# Single mutations of a nanobody against a bacterial SnoaL-like domain-containing protein

The target was a SnoaL-like domain-containing protein from Bacteria.

Target sequence: MYTPDEVRSLVTRYIDMMCNNDIDGIMELYAEGAVSEDPVGGPAHEGKDAIRAFYAAVTPALHVELKGPVCVAANSCAFLLLARHNFEDHSSYLDATDVFTFNDEGKITHMQAFWNMADVREQP

Starting nanobody, numbered sequentially along the chain shown: QVQLVESGGGSVQAGGSLRLSCAASGYIFGFQALGWFRQAPGKEREGVAALRPNEGSTYYADSVKGRFTVSLDNAKNTVYLQMNSLKPEDTALYYCAAQDPYSRADPLSDDYDYWGQGTQVTVSA

Folding the sequences together gives this model.
Amino acid sequence: MYTPDEVRSLVTRYIDMMCNNDIDGIMELYAEGAVSEDPVGGPAHEGKDAIRAFYAAVTPALHVELKGPVCVAANSCAFLLLARHNFEDHSSYLDATDVFTFNDEGKITHMQAFWNMADVREQP
Amino acid sequence: QVQLVESGGGSVQAGGSLRLSCAASGYIFGFQALGWFRQAPGKEREGVAALRPNEGSTYYADSVKGRFTVSLDNAKNTVYLQMNSLKPEDTALYYCAAQDPYSRADPLSDDYDYWGQGTQVTVSA
Repeated sequence: MYTPDEVRSLVTRYIDMMCNNDIDGIMELYAEGAVSEDPVGGPAHEGKDAIRAFYAAVTPALHVELKGPVCVAANSCAFLLLARHNFEDHSSYLDATDVFTFNDEGKITHMQAFWNMADVREQP
Repeated sequence: QVQLVESGGGSVQAGGSLRLSCAASGYIFGFQALGWFRQAPGKEREGVAALRPNEGSTYYADSVKGRFTVSLDNAKNTVYLQMNSLKPEDTALYYCAAQDPYSRADPLSDDYDYWGQGTQVTVSA
């Protein structure tokens, strides 16, 4: 089990790997049989193959930054992030909250991302 | 605001080819599915081709299998429909559409959340 500071370091690495399209690194964080809800309420991504396919589709266009503290409790954490997608003539922005749940080996067993397309903002 | 902008329509002789493009913007993480639909005068709108970005799977109406190919260029945020061996019955207004990340709809059903304005394809005998 990771300490709170080790969990905070893990989240910092996760953010960095998303910005660098390091899908192999991201998948090292996940347990076999993990489930990702991204977004919560949509179709779940079950198992590492489905989760990998999701990250492969989204990370090439994505810049992500951590906003505020990583909050750690029990075997879980929650953190706020700002996602940005650059288009030819504007950028889109979205605030999302992610929750990771870990097993005793410190691997993510469940990921939940809270966001909605209705909250996307745009800047030229 | 999600925007889908089609281009590449026009007039072509039977047996010819056209490539339609749909530029997508106003999103972050992408869509559950991206699809092409068409509506001929006096007919119901029908699904033509679709793909699911996260699975890499593609779906085609029987009437276009082997002739049409849907593809996605994530770097350009653009979905394409390559139309080969065109027939007069392919004449229609072609729409690009996208399913919201919450969608559980069939990729070829017209239960899509975001729609473009359409681009006309006309195939002469």

The structures and binding effects reported here are plausible, but all of them were computed and none was measured.

## Y102H

The first mutant replaced Y102, in CDR3 of the nanobody. This tyrosine packed against P39 and G41 of the target, and its side chain hydrogen-bonded to the backbone of the target's V40 and W115.

Y102H, within the binding region of the nanobody, was predicted to favor binding to the target, and it was carried forward as the best design so far.

In the model, H102 kept its packing on P39 and G41 and its hydrogen bond to the backbone of V40. It lost the bond to W115 and gained packing on the target's N116. A smaller ring that is still aromatic and polar may suit this loop surface better, although the contacts alone do not settle the matter.

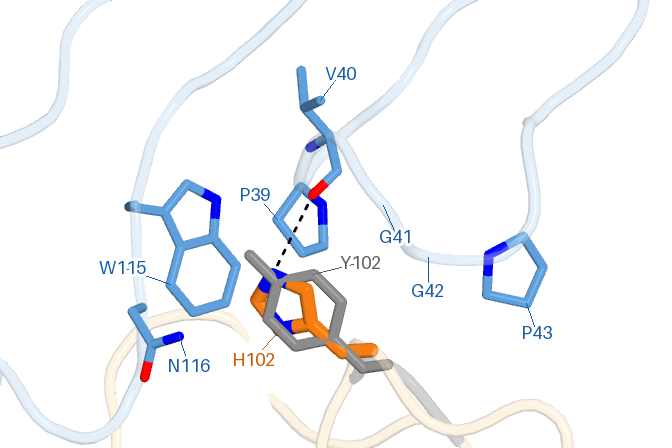
Close-up of Y102H, with the old side chain in gray, the new one in orange and the target's residues, including P39, V40, G41 and N116, in blue. Only one of the repeated predictions is pictured each time, with dashes for its possible hydrogen bonds; only those that persist from model to model count as bonds in the text.

## G26D

G26 sits in CDR1 of the nanobody. Having no side chain, it made only slight contact with the target, near F87, H90, S92, V120 and E122.

With G26D, predicted binding came out far weaker than for the best design so far, which was therefore retained.

The modelling did not settle on a reliable placement for this mutant, so its new contacts cannot be described. One likely factor is charge: the mutation put an acidic side chain in a region where the target already presents the acidic E122.

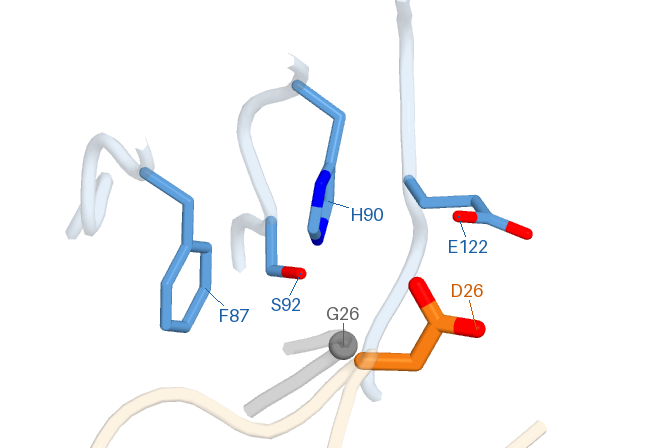
Close-up of G26D, with the target's F87, H90, S92 and E122.

## I28W

I28, in CDR1, was among the most deeply engaged residues of the nanobody. It packed on the target's A83, R84, S92, Y93, L94 and V120, and its backbone hydrogen-bonded to H85.

The predicted verdict for the I28W mutant was a severely impaired binder, and the mutation was not kept.

W28 lost all of these contacts and retained only a marginal touch on the target's F87. Around it, Q1 gave up its backbone hydrogen bond to E122 while G26 formed one, S25 and Y27 left F87, and F29 gained packing on V58. The indole was probably too large for the space that isoleucine had filled.

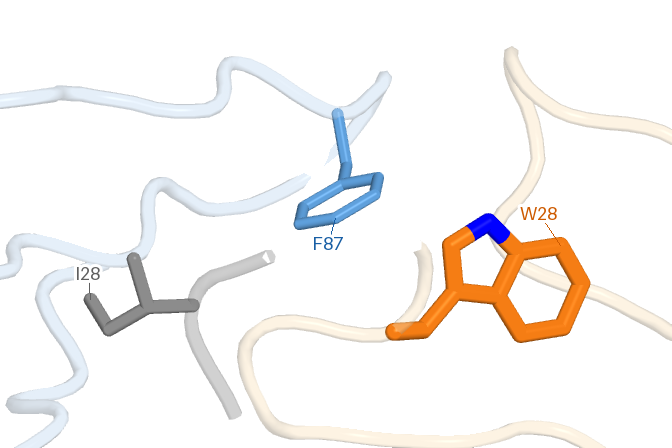
Close-up of I28W, with the previous binder laid onto the new pose and the target's F87 drawn.

## Q32K

Q32, also in CDR1, packed on the target's P43, a loop residue.

Q32K was predicted to disfavor binding to the target strongly, and the best design so far stood unchanged.

No dependable arrangement emerged for the lysine, so its contacts remain unknown. The mutation exchanged a neutral polar side chain for a longer, positively charged one, but the single contact of Q32 does not explain so large a predicted loss.

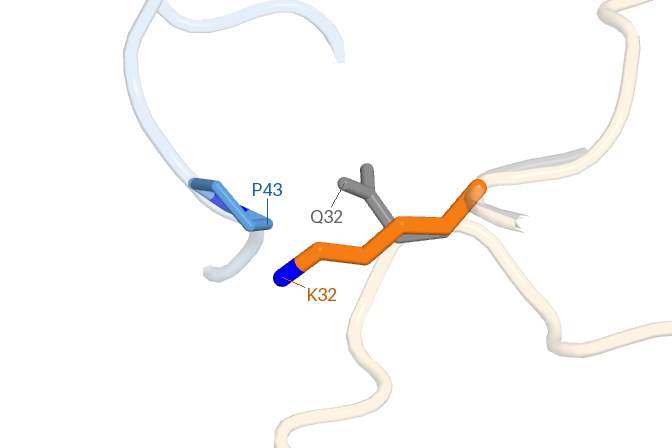
Close-up of Q32K, with the mutant laid onto the earlier design's pose and the target's P43 drawn.

## F31W

F31, in CDR1, packed on M117, a helical residue of the target.

With F31W, binding was predicted to be far weaker than for the best design so far, and phenylalanine was retained.

W31 still packed on M117, so the direct contact survived. The changes lay elsewhere: V2 lost its packing on M117, S25 left F87, and the backbone hydrogen bond to E122 passed from Q1 to G26. The framework residues A75 and K76 acquired contacts with the target's E88. The larger ring may have been accommodated only by displacing its neighbors.

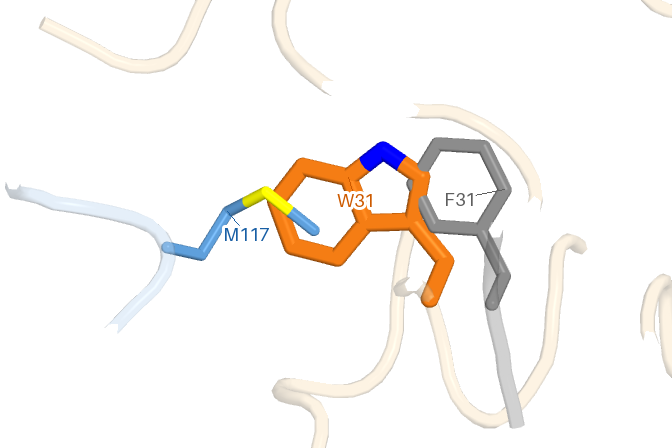
Close-up of F31W, with the target's M117.

## Y27L

Y27, in CDR1, packed on three target residues: H85 and F87, both on strands, and M117.

The modelled verdict on the Y27L mutant was a severely impaired binder, and the mutation was dropped.

L27 packed instead on S92, L94 and V120 of the target. F29 gained packing on V58, while Q1 lost its hydrogen bond to E122, V2 its packing on M117 and S25 its packing on F87. Leucine is hydrophobic but has no aromatic ring, which may be why it did not hold the site beside H85 and F87.

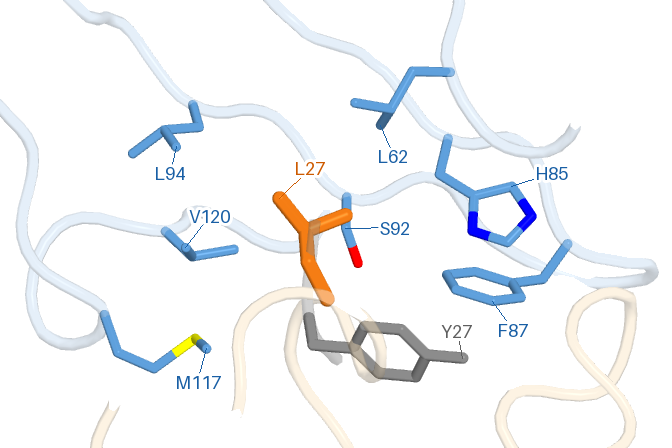
Close-up of Y27L, with target residues including H85, F87, S92, L94, M117 and V120.

## D100Y

D100, in CDR3 of the nanobody, lay at the margin of the interface, with no more than a glancing contact with the target's M117.

D100Y was predicted to disfavor binding to the target strongly, and aspartate stayed in the best design so far.

The tyrosine could not be placed with confidence. The mutation removed a negative charge and added a bulky ring, and either change could have contributed. The slight contact made by D100 does not account for the size of the effect.

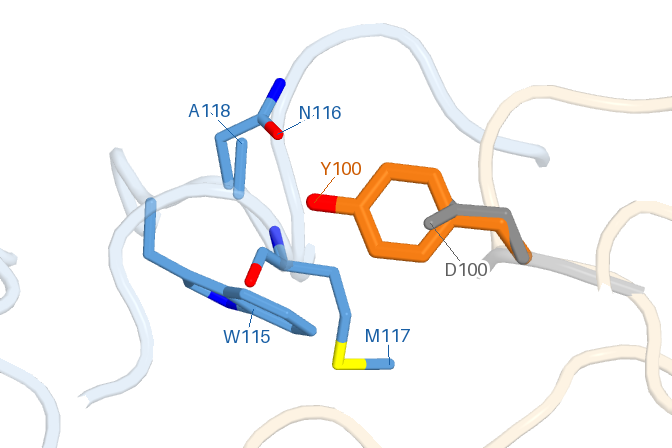
Close-up of D100Y, with the mutant laid onto the earlier design's pose and the target's W115, N116, M117 and A118 drawn.

## D100E

The same aspartate, with its slight contact to M117, was next replaced by glutamate, which keeps the negative charge and lengthens the side chain.

With D100E, predicted binding again came out far weaker than for the best design so far, which was retained.

Once more the model gave no trustworthy position for the new residue. Since the charge was preserved, charge alone cannot be what made D100 suitable; its short length may matter too. The contacts themselves offer no explanation.

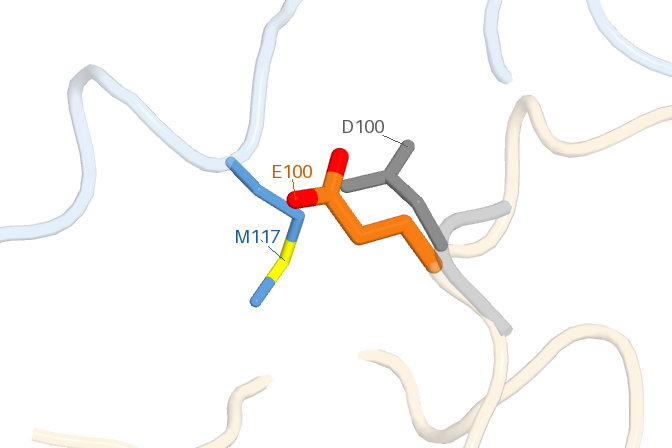
Close-up of D100E, with the target's M117.

## F29W

F29, in CDR1, packed on a largely hydrophobic group of target residues: L62, A83, L94 and W115.

The predicted verdict for the F29W mutant was an impaired binder, and phenylalanine was kept.

W29 retained W115 but exchanged the other three contacts for F54, V58 and H85. Y27 gained packing on L94 and V120, I28 lost A83, S25 lost F87, and G26 replaced Q1 in the backbone hydrogen bond to E122. The larger aromatic ring still found hydrophobic partners, but probably did not fit the original pocket.

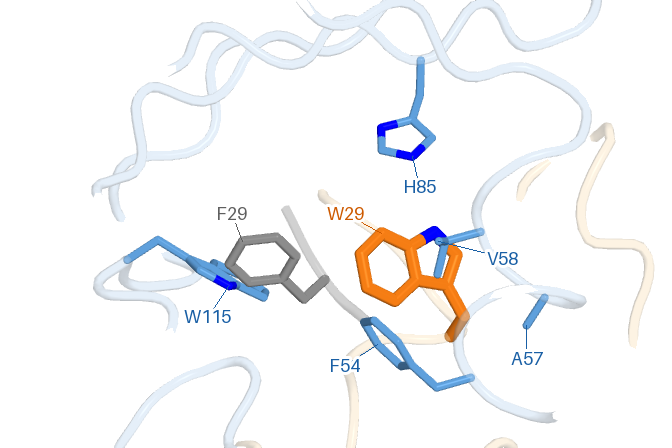
Close-up of F29W, with the previous binder laid onto the new pose and the target's F54, A57, V58, H85 and W115 drawn.

## G26Y

G26, lightly touching the target near F87, S92 and E122, was here replaced by a large aromatic residue.

G26Y was predicted to disfavor binding to the target, and glycine remained in place.

Y26 made many contacts, packing on S92, W115, M117 and V120, but the whole binding pose shifted. S25 formed new hydrogen bonds to H90, S92 and E122 and lost its packing on F87. Q1 lost its bond to E122, and Y27 its packing on M117. A bulky side chain where there had been none probably forced the shift, and the added contacts did not compensate for it in the prediction.

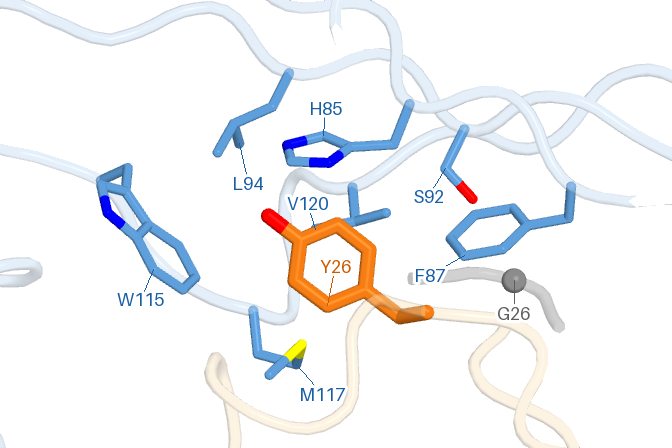
Close-up of G26Y, with target residues including S92, W115, M117 and V120.

## H102V

H102, the histidine carried forward in CDR3, packed on P39, G41 and N116 of the target and hydrogen-bonded through its side chain to the backbone of V40.

With H102V, binding was predicted to be far weaker than for the best design so far, and histidine was retained.

V102 lost all of these contacts and packed on the target's F54 instead. Y27 exchanged its packing on H85 for a backbone hydrogen bond to S92, S25 left F87, and the bond to E122 moved from Q1 to G26. Valine's side chain cannot hydrogen-bond, which probably contributed to its leaving the loop.

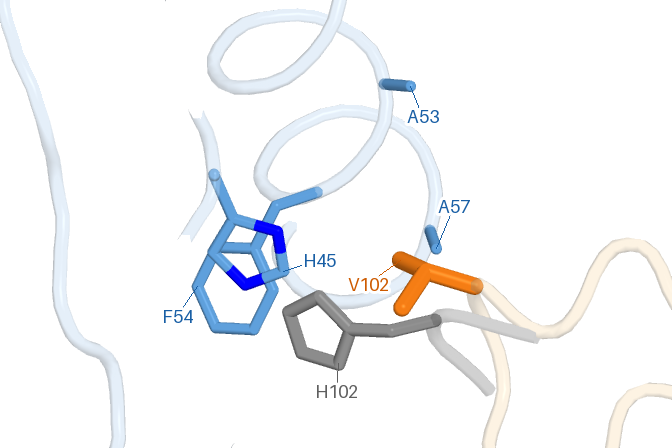
Close-up of H102V, with the previous binder laid onto the new pose and the target's H45, A53, F54 and A57 drawn.

## S103T

S103, in CDR3, lay near the target's P43 and made little contact with it.

The modelled verdict on the S103T mutant was a severely impaired binder, and serine was kept.

T103 had no lasting contact with the target. F29 gained packing on V58, Y27 lost H85 but formed a backbone hydrogen bond to S92, S25 left F87, and G26 took over from Q1 at E122. Threonine is only slightly larger than serine and just as able to hydrogen-bond, so the direct contacts do not explain the large predicted loss.

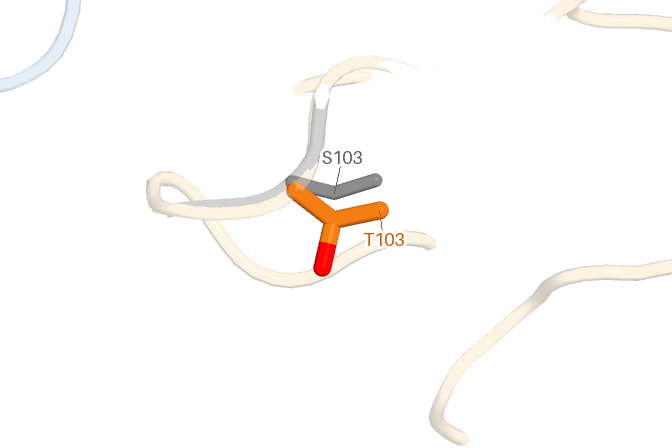
Close-up of S103T, with the previous binder laid onto the new pose; no target residue lies close enough to be drawn.

## Y27T

Y27, packed on the target's H85, F87 and M117, was replaced by the small, polar threonine.

Y27T was predicted to disfavor binding to the target strongly, and the best design so far kept its tyrosine.

T27 held on to M117 but lost H85 and F87. S25 also left F87, Q1 lost its hydrogen bond to E122, and I28 lost V120, while F29 gained V58. Threonine is probably too small to cover the surface that the tyrosine ring had covered.

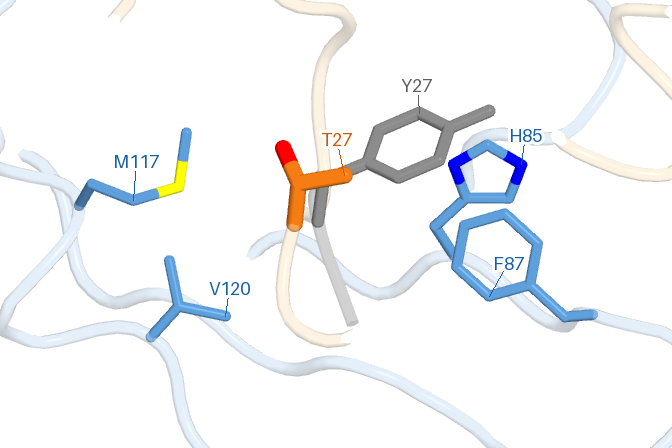
Close-up of Y27T, with the target's H85, F87, M117 and V120.

## R104K

R104, in CDR3, hydrogen-bonded through its side chain to the backbone of the target's G41 and G42 and packed on P43.

With R104K, predicted binding came out about equal to that of the best design so far, and arginine was retained.

K104 lost both hydrogen bonds but packed on G42 and P43. Lysine is also long and positively charged, and this resemblance may be enough to offset the lost bonds.

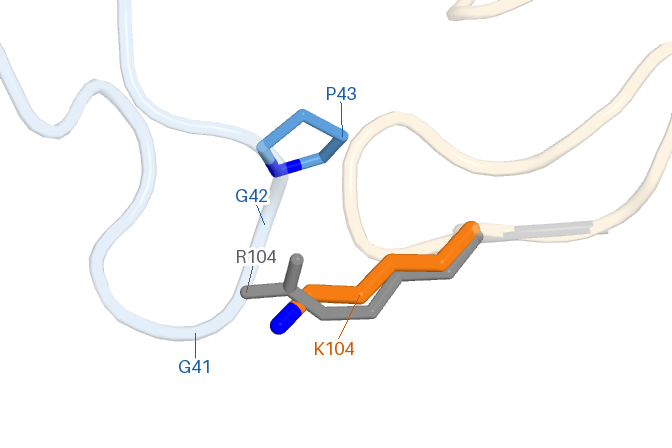
Close-up of R104K, with the target's G41, G42 and P43.

## Y27N

Asparagine, small and polar, was tried in place of Y27 and its packing on H85, F87 and M117 of the target.

The predicted verdict for the Y27N mutant was a severely impaired binder, and tyrosine stayed.

No reliable pose was obtained, so the new contacts are unknown. The loss of the aromatic ring is the likeliest reason, since asparagine offers little hydrophobic surface to F87 and M117.

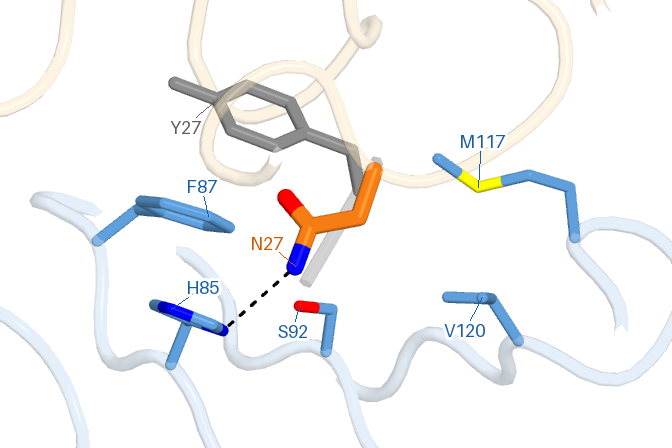
Close-up of Y27N, with the target's H85, F87, S92, M117 and V120.

## S103K

S103, still only grazing the target's P43, was replaced by a long, positively charged lysine.

S103K was predicted to disfavor binding to the target, and serine was retained.

K103 made no more of P43 than serine had, but the neighboring R104 lost its hydrogen bonds to the backbone of G41 and G42. Repulsion between two adjacent positive charges may have disturbed the arginine. That loss is unlikely to be the whole explanation, because R104K lost the same bonds at no predicted cost.

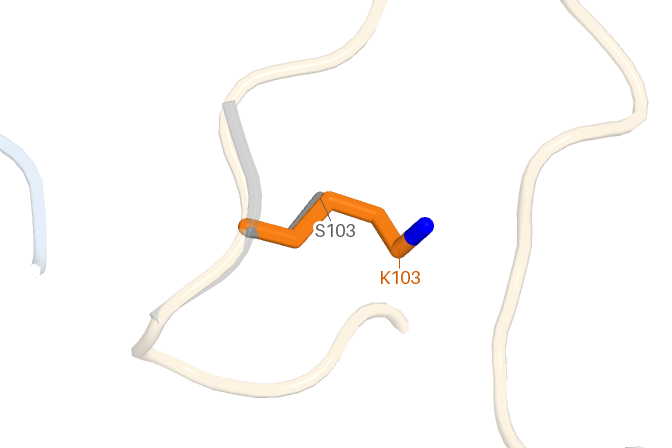
Close-up of S103K; no target residue lies close enough to be drawn.

## P101M

P101, in CDR3, packed on P39, W115 and M117 of the target.

With P101M, binding was predicted to be weaker than for the best design so far, and proline was kept.

M101 still packed on P39 and W115 and exchanged M117 for F54. However, F31 lost its packing on M117, and H102 its hydrogen bond to the backbone of V40. Methionine is hydrophobic but far more flexible than proline, which may have loosened the loop.

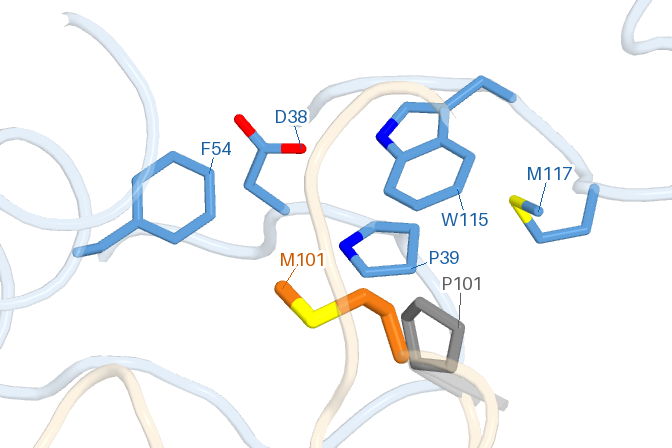
Close-up of P101M, with the target's D38, P39, F54, W115 and M117.

## N54V

N54, in CDR2 of the nanobody, packed on F54, a helical residue of the target that happens to share its number.

The predicted verdict for the N54V mutant was an improved binder, and the mutation was carried forward.

V54 kept the contact with the target's F54 and added packing on A53. A hydrophobic side chain probably suits these two nonpolar residues better than the polar asparagine did.

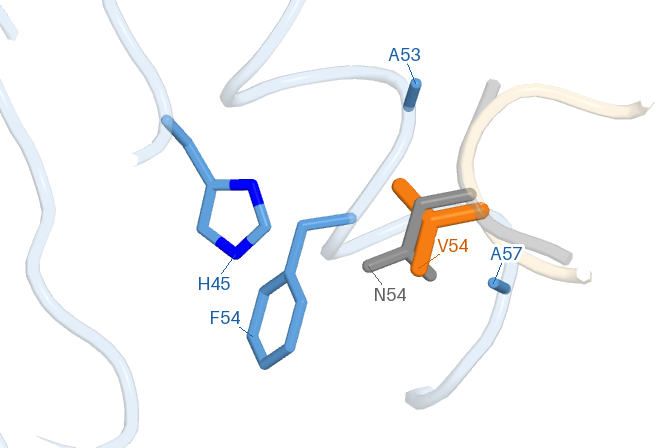
Close-up of N54V, with the target's H45, A53, F54 and A57.

## The final design

The best design overall was the starting nanobody with Y102H/N54V, predicted to bind better than the start.

Final sequence: QVQLVESGGGSVQAGGSLRLSCAASGYIFGFQALGWFRQAPGKEREGVAALRPVEGSTYYADSVKGRFTVSLDNAKNTVYLQMNSLKPEDTALYYCAAQDPHSRADPLSDDYDYWGQGTQVTVSA

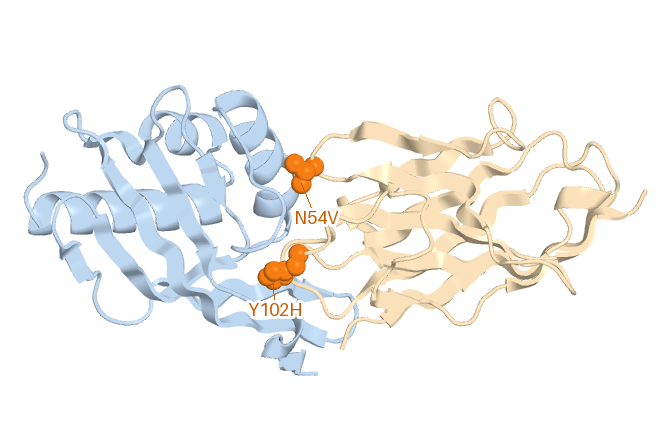
The whole final complex, with the target in pale blue, the binder in pale orange and the side chains that differ from the start, H102 and V54, as orange spheres.

## What this target wants from a binder

The predictions favor a CDR1 that presents closely fitted hydrophobic and aromatic side chains. At position 27 they favor tyrosine against the target's H85, F87 and M117; leucine, threonine and asparagine all fared far worse. Isoleucine at 28 and phenylalanine at 29 and 31 were each preferred to tryptophan, which suggests that extra bulk is poorly tolerated there. Glycine at 26 was preferred to both an acidic and a large aromatic residue.

In CDR3, the predictions favor a polar aromatic residue at 102, facing the loop around P39 to G41: histidine was preferred to tyrosine, and valine fared far worse. Proline suits 101 better than methionine. A long, positively charged side chain is favored at 104, where arginine and lysine were about equal. In CDR2, a small hydrophobic residue at 54 suits the target's A53 and F54.

Positions with little direct contact also deserve caution. Aspartate at 100 and serine at 103 resisted even conservative replacement, and lysine at 32 was strongly disfavored, for reasons the contacts do not show. In several weakened mutants the contacts of Q1 with E122 and of S25 with F87 disappeared together, so keeping this edge of the interface in place may matter as much as any single side chain.